# Fitting a minibinder to a helical patch on a DUF4442 protein

An exposed patch of aliphatic side chains offers a partner few hydrogen bonds to steer by, and any charged group buried at its edge must be compensated for the water it loses. The target here, a bacterial DUF4442 domain-containing protein, posed this problem with a site built from helices rich in leucine and alanine, bordered by arginines and a tryptophan.

Target sequence: MSAPRRTAGERLLSAWRALSGLPGGRLLFTCLVRLMIPYTGSVWPRVEVLEPGHAKISIRQRRRLEQHLGSIHAMALANVAEFASGAAMSTAIPAGYRGIVTKMQIEYFKKARGTVTAEAWATLPDLSVEAEHEFVSAVRDEAGDVVASAVVTWRLGPMQ

Starting minibinder, 81 residues: QEQILRVRAKEKPESQEDDVVVIPSYVIDDNGKETLAQLVSYQGKEIAEKIKENKIYLAKGKVLKPEFNIYIGEIEAALDQ

Modelled complex:
Amino acid sequence: MSAPRRTAGERLLSAWRALSGLPGGRLLFTCLVRLMIPYTGSVWPRVEVLEPGHAKISIRQRRRLEQHLGSIHAMALANVAEFASGAAMSTAIPAGYRGIVTKMQIEYFKKARGTVTAEAWATLPDLSVEAEHEFVSAVRDEAGDVVASAVVTWRLGPMQ
Amino acid sequence: QEQILRVRAKEKPESQEDDVVVIPSYVIDDNGKETLAQLVSYQGKEIAEKIKENKIYLAKGKVLKPEFNIYIGEIEAALDQ
Repeated sequence: MSAPRRTAGERLLSAWRALSGLPGGRLLFTCLVRLMIPYTGSVWPRVEVLEPGHAKISIRQRRRLEQHLGSIHAMALANVAEFASGAAMSTAIPAGYRGIVTKMQIEYFKKARGTVTAEAWATLPDLSVEAEHEFVSAVRDEAGDVVASAVVTWRLGPMQ
Repeated sequence: QEQILRVRAKEKPESQEDDVVVIPSYVIDDNGKETLAQLVSYQGKEIAEKIKENKIYLAKGKVLKPEFNIYIGEIEAALDQ
């Protein structure tokens, strides 16, 4: 029986633990994400919390992330929402499991301005068989209002 | 072990509220090979304003986290060529 392959979540959490306690460590981690996962990094995600099954990730309104009407682009919100849900999910599952996104639904409730924070929790799902599992991410603005809510479906199963 | 590093700034750095500056960089070895890295500097926010994308700098520094190719150091000079 071979050792299970480490997941992206295990690598992500290991890097977070190594860096987050350093002066400037959260900025270092953001820069590492931008190097390793450039599309995810394109929104300049600032990880505030990363623990097994829990992620809290903020993005700041930037000119590069704006739609033409002066709020954060819907796809930037989808990006950070997906990252938060994926980080929560991937850090909740053990080594030897893999997943792929099969569906994402996102609803937008309010124009997103300033700094917004995506937050997601994941409990350990039943991994006895390959199946689809849903993980929710809520994006809130500085006033505490939900600006977007995403449900991301992952098909999870053992690595072959 | 402090050493002199030749680094090409990958992009203009974004500083934090403290004096910590992270400079995404390519470290250039004696053969001209470039390796992607991050240089952490505590020289203050003013250094972030002076760094320009794709410009080469000399830094005095050392490895901070080898598994993530992170160095800590001080920008000493811009290399004009």

All structures and binding outcomes described here were computed, and none was measured.

In the starting model, the binder's strands lay against the target's helices, with binder V22, L36, Q38, V40 and I70 covering a surface formed by target L19, L27, L28, C31 and L35. Binder loops reached toward the rim, where E11 paired with target R34 and E14 with target R62. Each mutant was made from the baseline, meaning the best design up to that point, and was compared with it. Every change was in the binder.

## V40→I

V40, in the binder's third strand, rested against target L28, and V40→I lengthened it by one carbon. Computed binding went down, so the starting design remained the baseline. The mutant could not be placed reliably on the target, which left its contacts unknown. A reasonable inference was that the space opposite L28 had no room for a larger branched side chain.

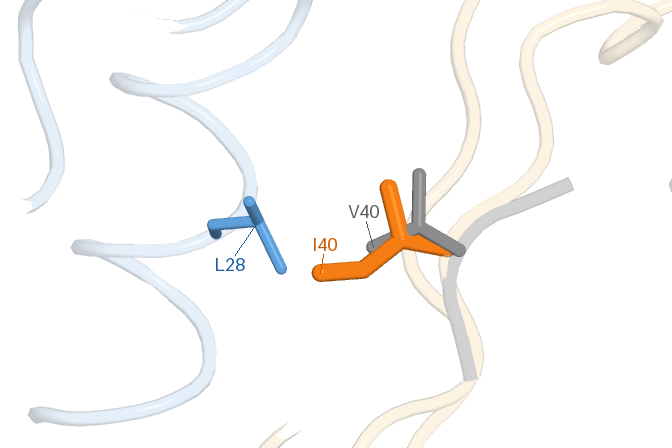
V40→I is laid onto the earlier design's pose beside target L28, with the old side chain in gray, the new one in orange and the target in blue. Each close-up shows one of several predicted models, with close polar atoms joined by dashes; the description keeps to bonds found in a majority of the models.

## F68→L

The binder's loop residue F68 lay across target A15, A18 and L32. Exchanging its ring for the smaller side chain of leucine lowered computed binding, and phenylalanine was kept. No dependable model of the complex emerged. Alanines leave a shallow surface on a helix, and a broad ring probably covered this one better than leucine could.

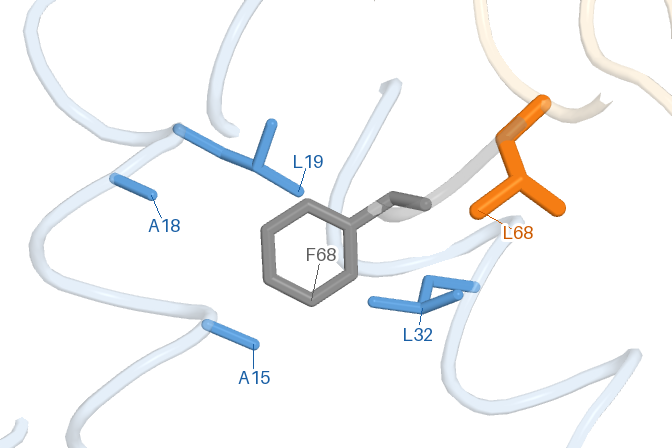
F68→L is superimposed on the earlier design's pose, with target A15, A18, L19 and L32.

## V40→G

V40→G removed the side chain that had met target L28. Computed binding went up, and the mutant became the baseline.

G40 only grazed L28, and binder I70 lost its contact with that leucine. Elsewhere, binder D18 gained packing against target L27 and a salt bridge to target R46, while binder D19 reached target P23. With glycine ahead of valine and valine ahead of isoleucine, the likely explanation was steric: less bulk here may have let the binder settle so that its loop met the rim.

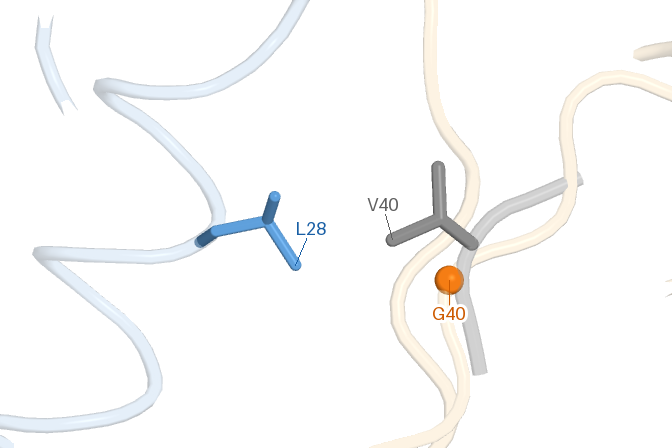
V40→G is shown opposite target L28.

## V20→M + K65→R

Binder V20, in a loop, touched target G24 and L27, while K65, in the fourth strand, touched target A18. With V20→M + K65→R, computed binding stayed about level, and neither change was carried forward.

M20 lay against target G24 and L28, and binder I70 regained L28. R65 still met A18 but brought its positive charge near target R6. A packing gain may have offset repulsion, or both changes may have been nearly neutral.

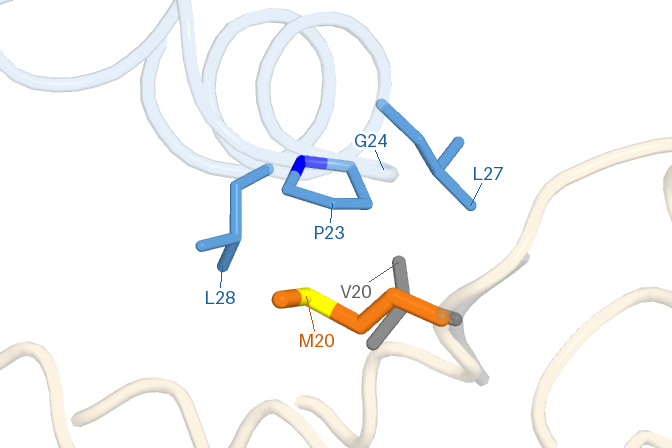
V20→M appears among target P23, G24, L27 and L28.

## Y42→E

Binder Y42 packed against P23 in a target loop and formed a hydrogen bond to its backbone. Glutamate in its place sent computed binding far down, and the baseline stood. The mutant had no trustworthy bound arrangement. Aromatic rings pair well with proline, and a flexible carboxylate presumably could not reproduce tyrosine's combination of a flat face and a hydrogen-bonding group.

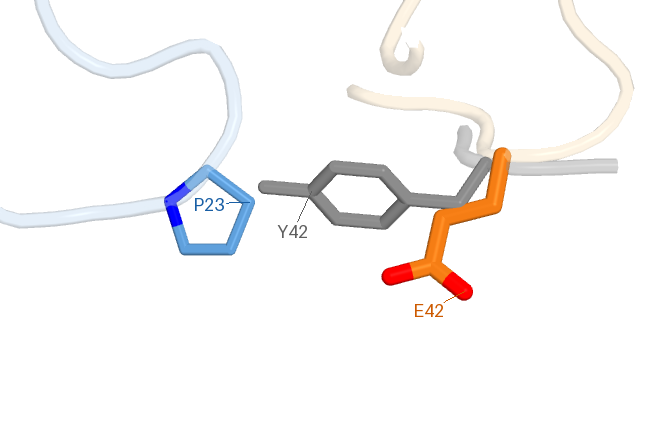
Y42→E is shown next to target P23.

## E14→L + V22→I

This mutant altered both the rim and the centre of the interface. Binder E14 had leaned on target W44 and formed salt bridges with R62 and R64, while binder V22, in the second strand, sat among target L27, L28 and C31. Computed binding dropped steeply, and both changes were discarded.

The resulting complex was too uncertain to interpret. Leucine could not keep the salt bridges, and isoleucine may have crowded a snug position, but the two effects could not be separated.

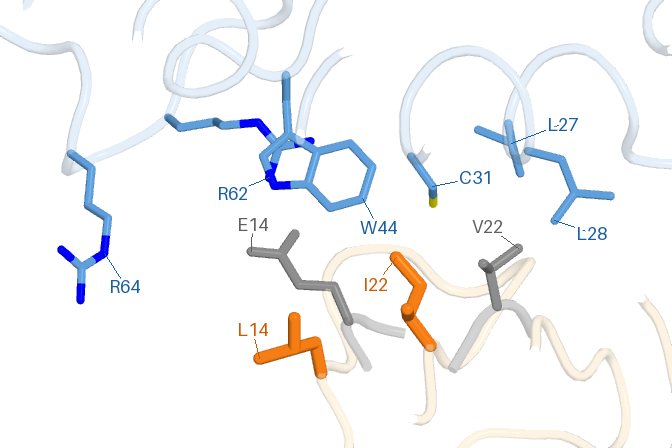
E14→L + V22→I is drawn with target L27, L28, C31, W44, R62 and R64.

## R8→K + P66→D

Neither R8, in the binder's first strand, nor P66, in one of its loops, had a steady contact with the target. After R8→K + P66→D, computed binding fell sharply, leaving the baseline in place. No reliable pose was found, and direct contacts did not explain the loss. One possibility was that proline had held the loop bearing binder F68 in shape, although R8 could also have supported the fold.

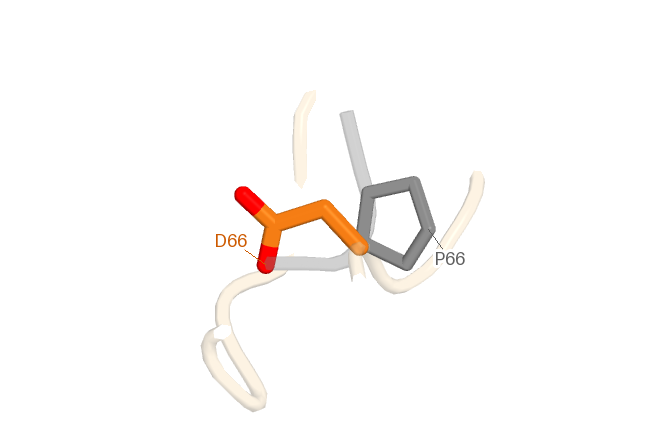
P66→D is laid onto the earlier design's pose, with no target residue near enough to draw.

## D19→Y

D19→Y put a large aromatic group where a short acidic residue of the binder had touched target P23. The result was a large fall in computed binding, so aspartate stayed. Where the tyrosine would sit remained unresolved. Its ring may have been too bulky, or the loop may have depended on aspartate, which often stabilizes turns.

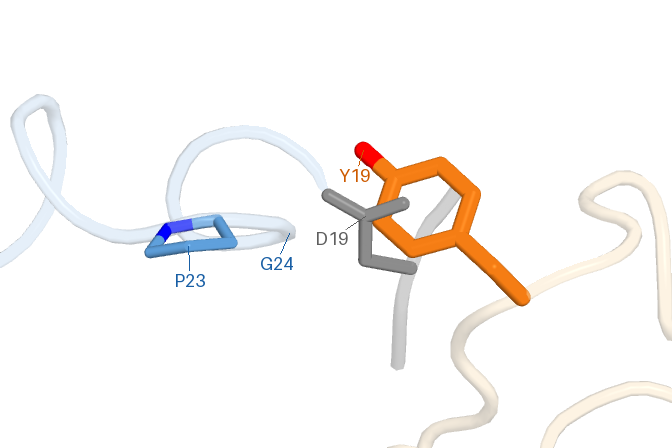
D19→Y is shown near target P23 and G24.

## A37→V

A37, in the binder's third strand, made only glancing contact with target L35. When it became valine, computed binding went down a long way, and the change was dropped. The mutant lacked a well-defined position on the target. So faint an original contact explained little, and the added methyl groups may instead have disturbed the binder's own packing.

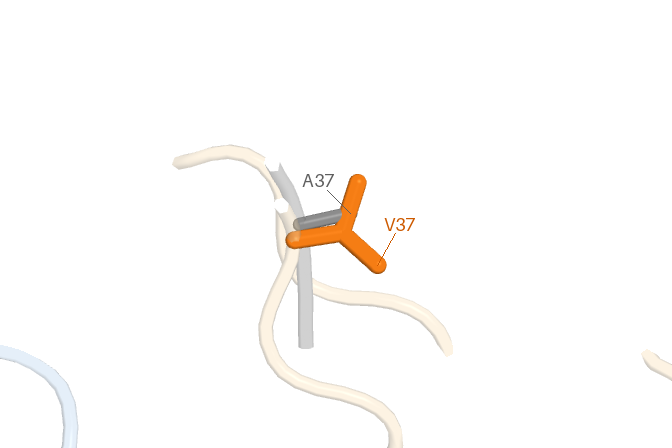
A37→V is shown with no target residue close enough to be included.

## V20→S

V20→S placed a small hydroxyl-bearing side chain where the binder had met target G24 and L27. Computed binding went far down, and valine was retained. No new contacts could be assigned with confidence. Since methionine had been tolerated here alongside K65→R, the position seemed to need nonpolar bulk more than the exact shape of valine.

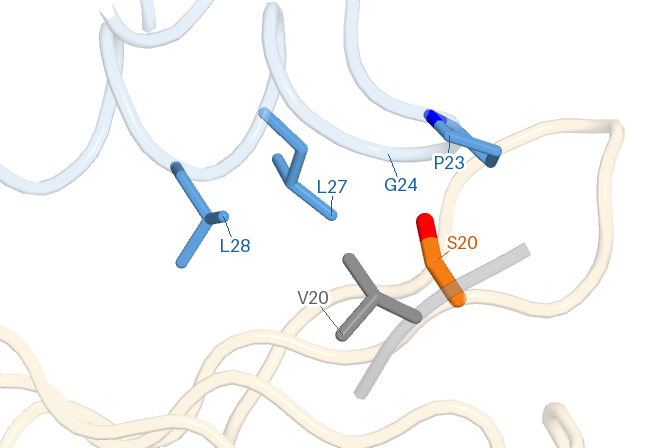
V20→S is drawn beside target P23, G24, L27 and L28.

## I70→G

In the baseline, I70 extended from the binder's fifth strand to target L19. Removing its side chain brought computed binding down heavily, and the baseline was unchanged. The prediction gave no settled complex. Glycine probably left L19 uncovered and may also have loosened the strand, so the benefit of trimming position 40 did not extend to this one.

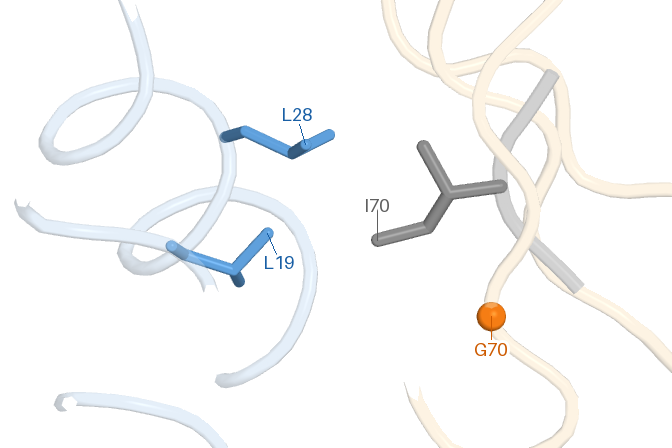
I70→G appears with target L19 and L28.

## D18→Q + V22→M

Binder D18 touched target L27 and paired with R46, and binder V22 occupied its place among target L27, L28 and C31. A steep drop in computed binding followed D18→Q + V22→M, and neither change was kept.

This mutant could not be positioned with any certainty. Loss of the charge facing R46 and crowding by methionine were both plausible causes. Both mutants that enlarged V22 had fared badly, but each also removed a salt-bridging acid, so the case against enlargement remained circumstantial.

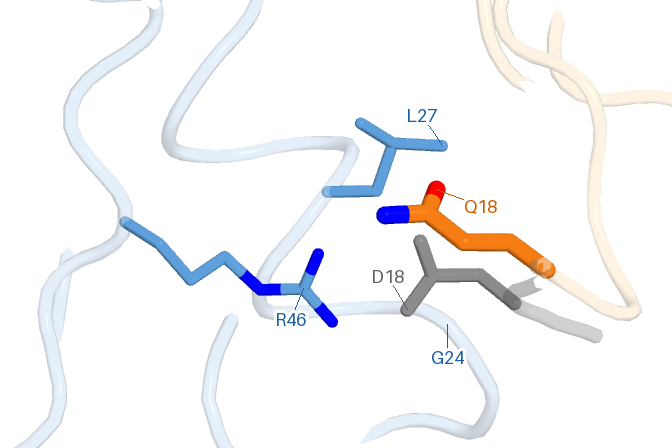
D18→Q is overlaid on the earlier design's pose, with target G24, L27 and R46.

## Q38→L

Q38, in the binder's third strand, held a polar side chain against target C31 and L35. With leucine there, computed binding rose, and this mutant became the baseline.

L38 kept those contacts and added target L32, although binder Q16 parted from target L27 and binder D19 from target P23. Burying an amide without hydrogen-bond partners is costly. Leucine, of similar size, probably avoided that cost while covering more of the nonpolar helix face.

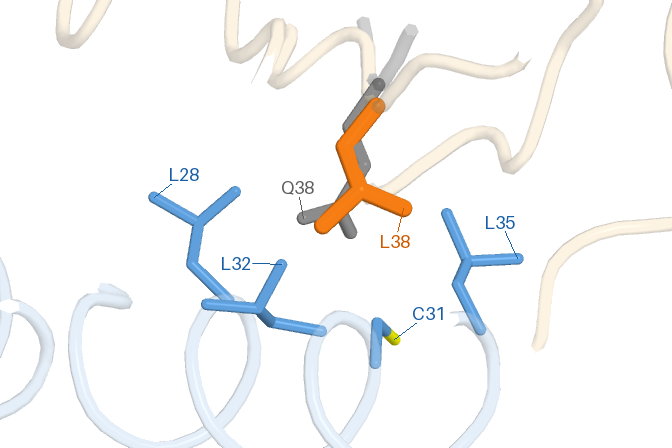
Q38→L is shown against target L28, C31, L32 and L35.

## E17→W + K65→L

E17→W + K65→L replaced charged binder residues with hydrophobic ones. E17 had formed a salt bridge from its loop to target R46, and K65 had touched target A18. Computed binding went up, and both changes entered the baseline.

W17 spread over target L27, T30, W44 and R46, while L65 covered target A15, A18 and L19. Binder E67 gained a salt bridge to target R11, and binder I70 lost contact with target L19. Greater burial of nonpolar surface was the likely reason for the gain, but neither change could be credited alone.

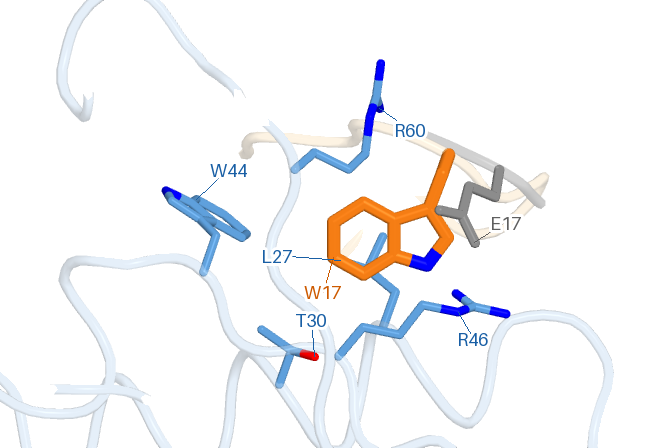
E17→W is drawn with target L27, T30, W44, R46 and R60.

## W17→E + I70→L

W17→E restored glutamate in place of the binder's ring lying over target L27, T30, W44 and R46. Alongside it, I70→L moved the branch point of a side chain that by then touched target L32. The pair raised computed binding and was carried forward.

E17 recovered its salt bridge to target R46 and lay against G24 and L27, while L70 spanned target L19 and L32. Binder E14 gained target L27 and C31, binder V20 shifted from target L27 to L28, and binder L64 lost target L22. Leucine's shape may have suited the space between L19 and L32 better, although it was not tested alone. Tryptophan at position 17 was evidently dispensable in this combination, despite its broad footprint.

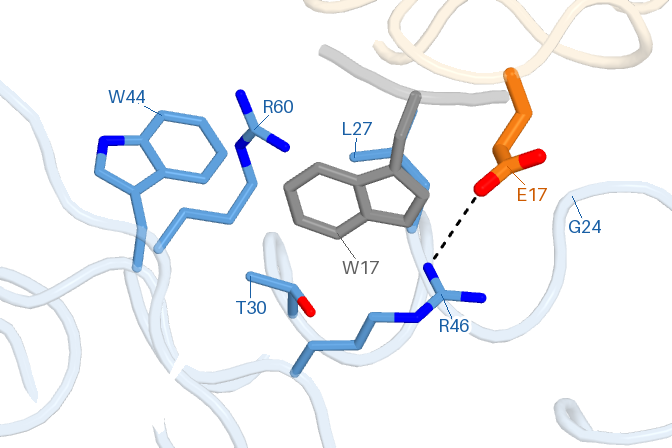
W17→E is shown among target G24, L27, T30, W44, R46 and R60.

## E14→W + F68→I

At this stage binder E14 lay against target L27, C31 and W44, and binder F68 against target R11, A15, L32 and M36. Under E14→W + F68→I, computed binding went down, and the baseline was kept.

W14 touched target C31, R34, L35 and W44, while binder K10 lost its contact with L35. I68 retained target L32 and M36 but no longer reached R11 or A15. That smaller footprint agreed with the earlier result for F68→L and suggested that the ring mattered, though tryptophan may have contributed to the loss by displacing K10.

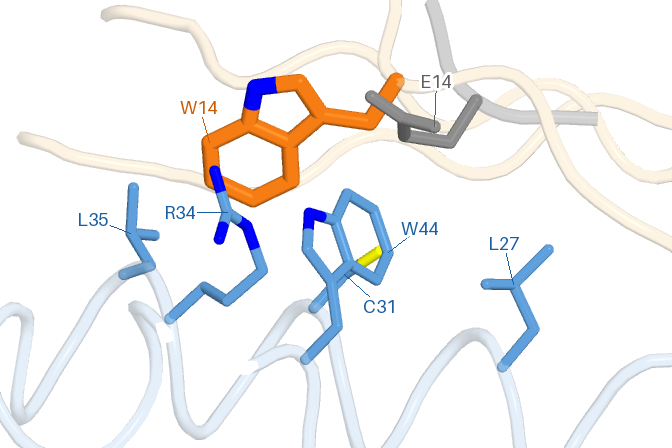
E14→W appears beside target L27, C31, R34, L35 and W44.

## Q38→L + V40→G + K65→L + I70→L

The best design was the baseline reached with W17→E + I70→L. Because position 17 had returned to glutamate, it differed from the start by Q38→L + V40→G + K65→L + I70→L. Its computed binding was far above that of the starting design, and its interface was predicted with confidence.

Final sequence: QEQILRVRAKEKPESQEDDVVVIPSYVIDDNGKETLALLGSYQGKEIAEKIKENKIYLAKGKVLLPEFNLYIGEIEAALDQ

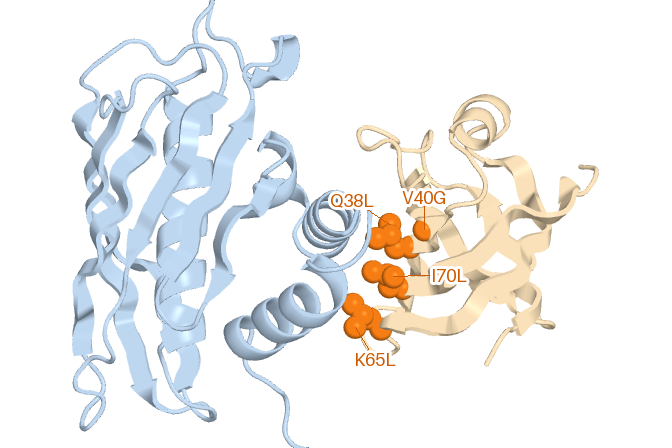
The whole final complex is shown with the target in pale blue, the binder in pale orange and the side chains that differ from the start as orange spheres.

## What the target wanted from a binder

The predictions favored a closely fitted nonpolar surface over the target's helices. Binder V22, L36 and L38 covered target L27, L28, C31, L32 and L35, with leucine preferred to glutamine at position 38 and glycine preferred to branched residues at 40. Binder L65, F68 and L70 extended this cover toward target A15, A18 and L19. An aromatic ring was favored at 68 and a substantial aliphatic side chain at 70, although the leucines at 65 and 70 were supported only by paired changes.

At the rim, the models favored binder Y42 against target P23, a nonpolar residue at binder position 20, and aspartate over tyrosine at 19. The best design also held glutamates at 14 and 17, the first packed beside target W44 and the second paired with target R46.

The changes to avoid, by these predictions, were added bulk at binder positions 19, 37 and 40, a small polar residue at 20, loss of the rings at 42 and 68, and removal of the side chain at 70. Paired changes also argued for caution in enlarging V22, removing the acids at 14 and 18, or altering R8 and P66, even though those last residues had no steady contact with the target.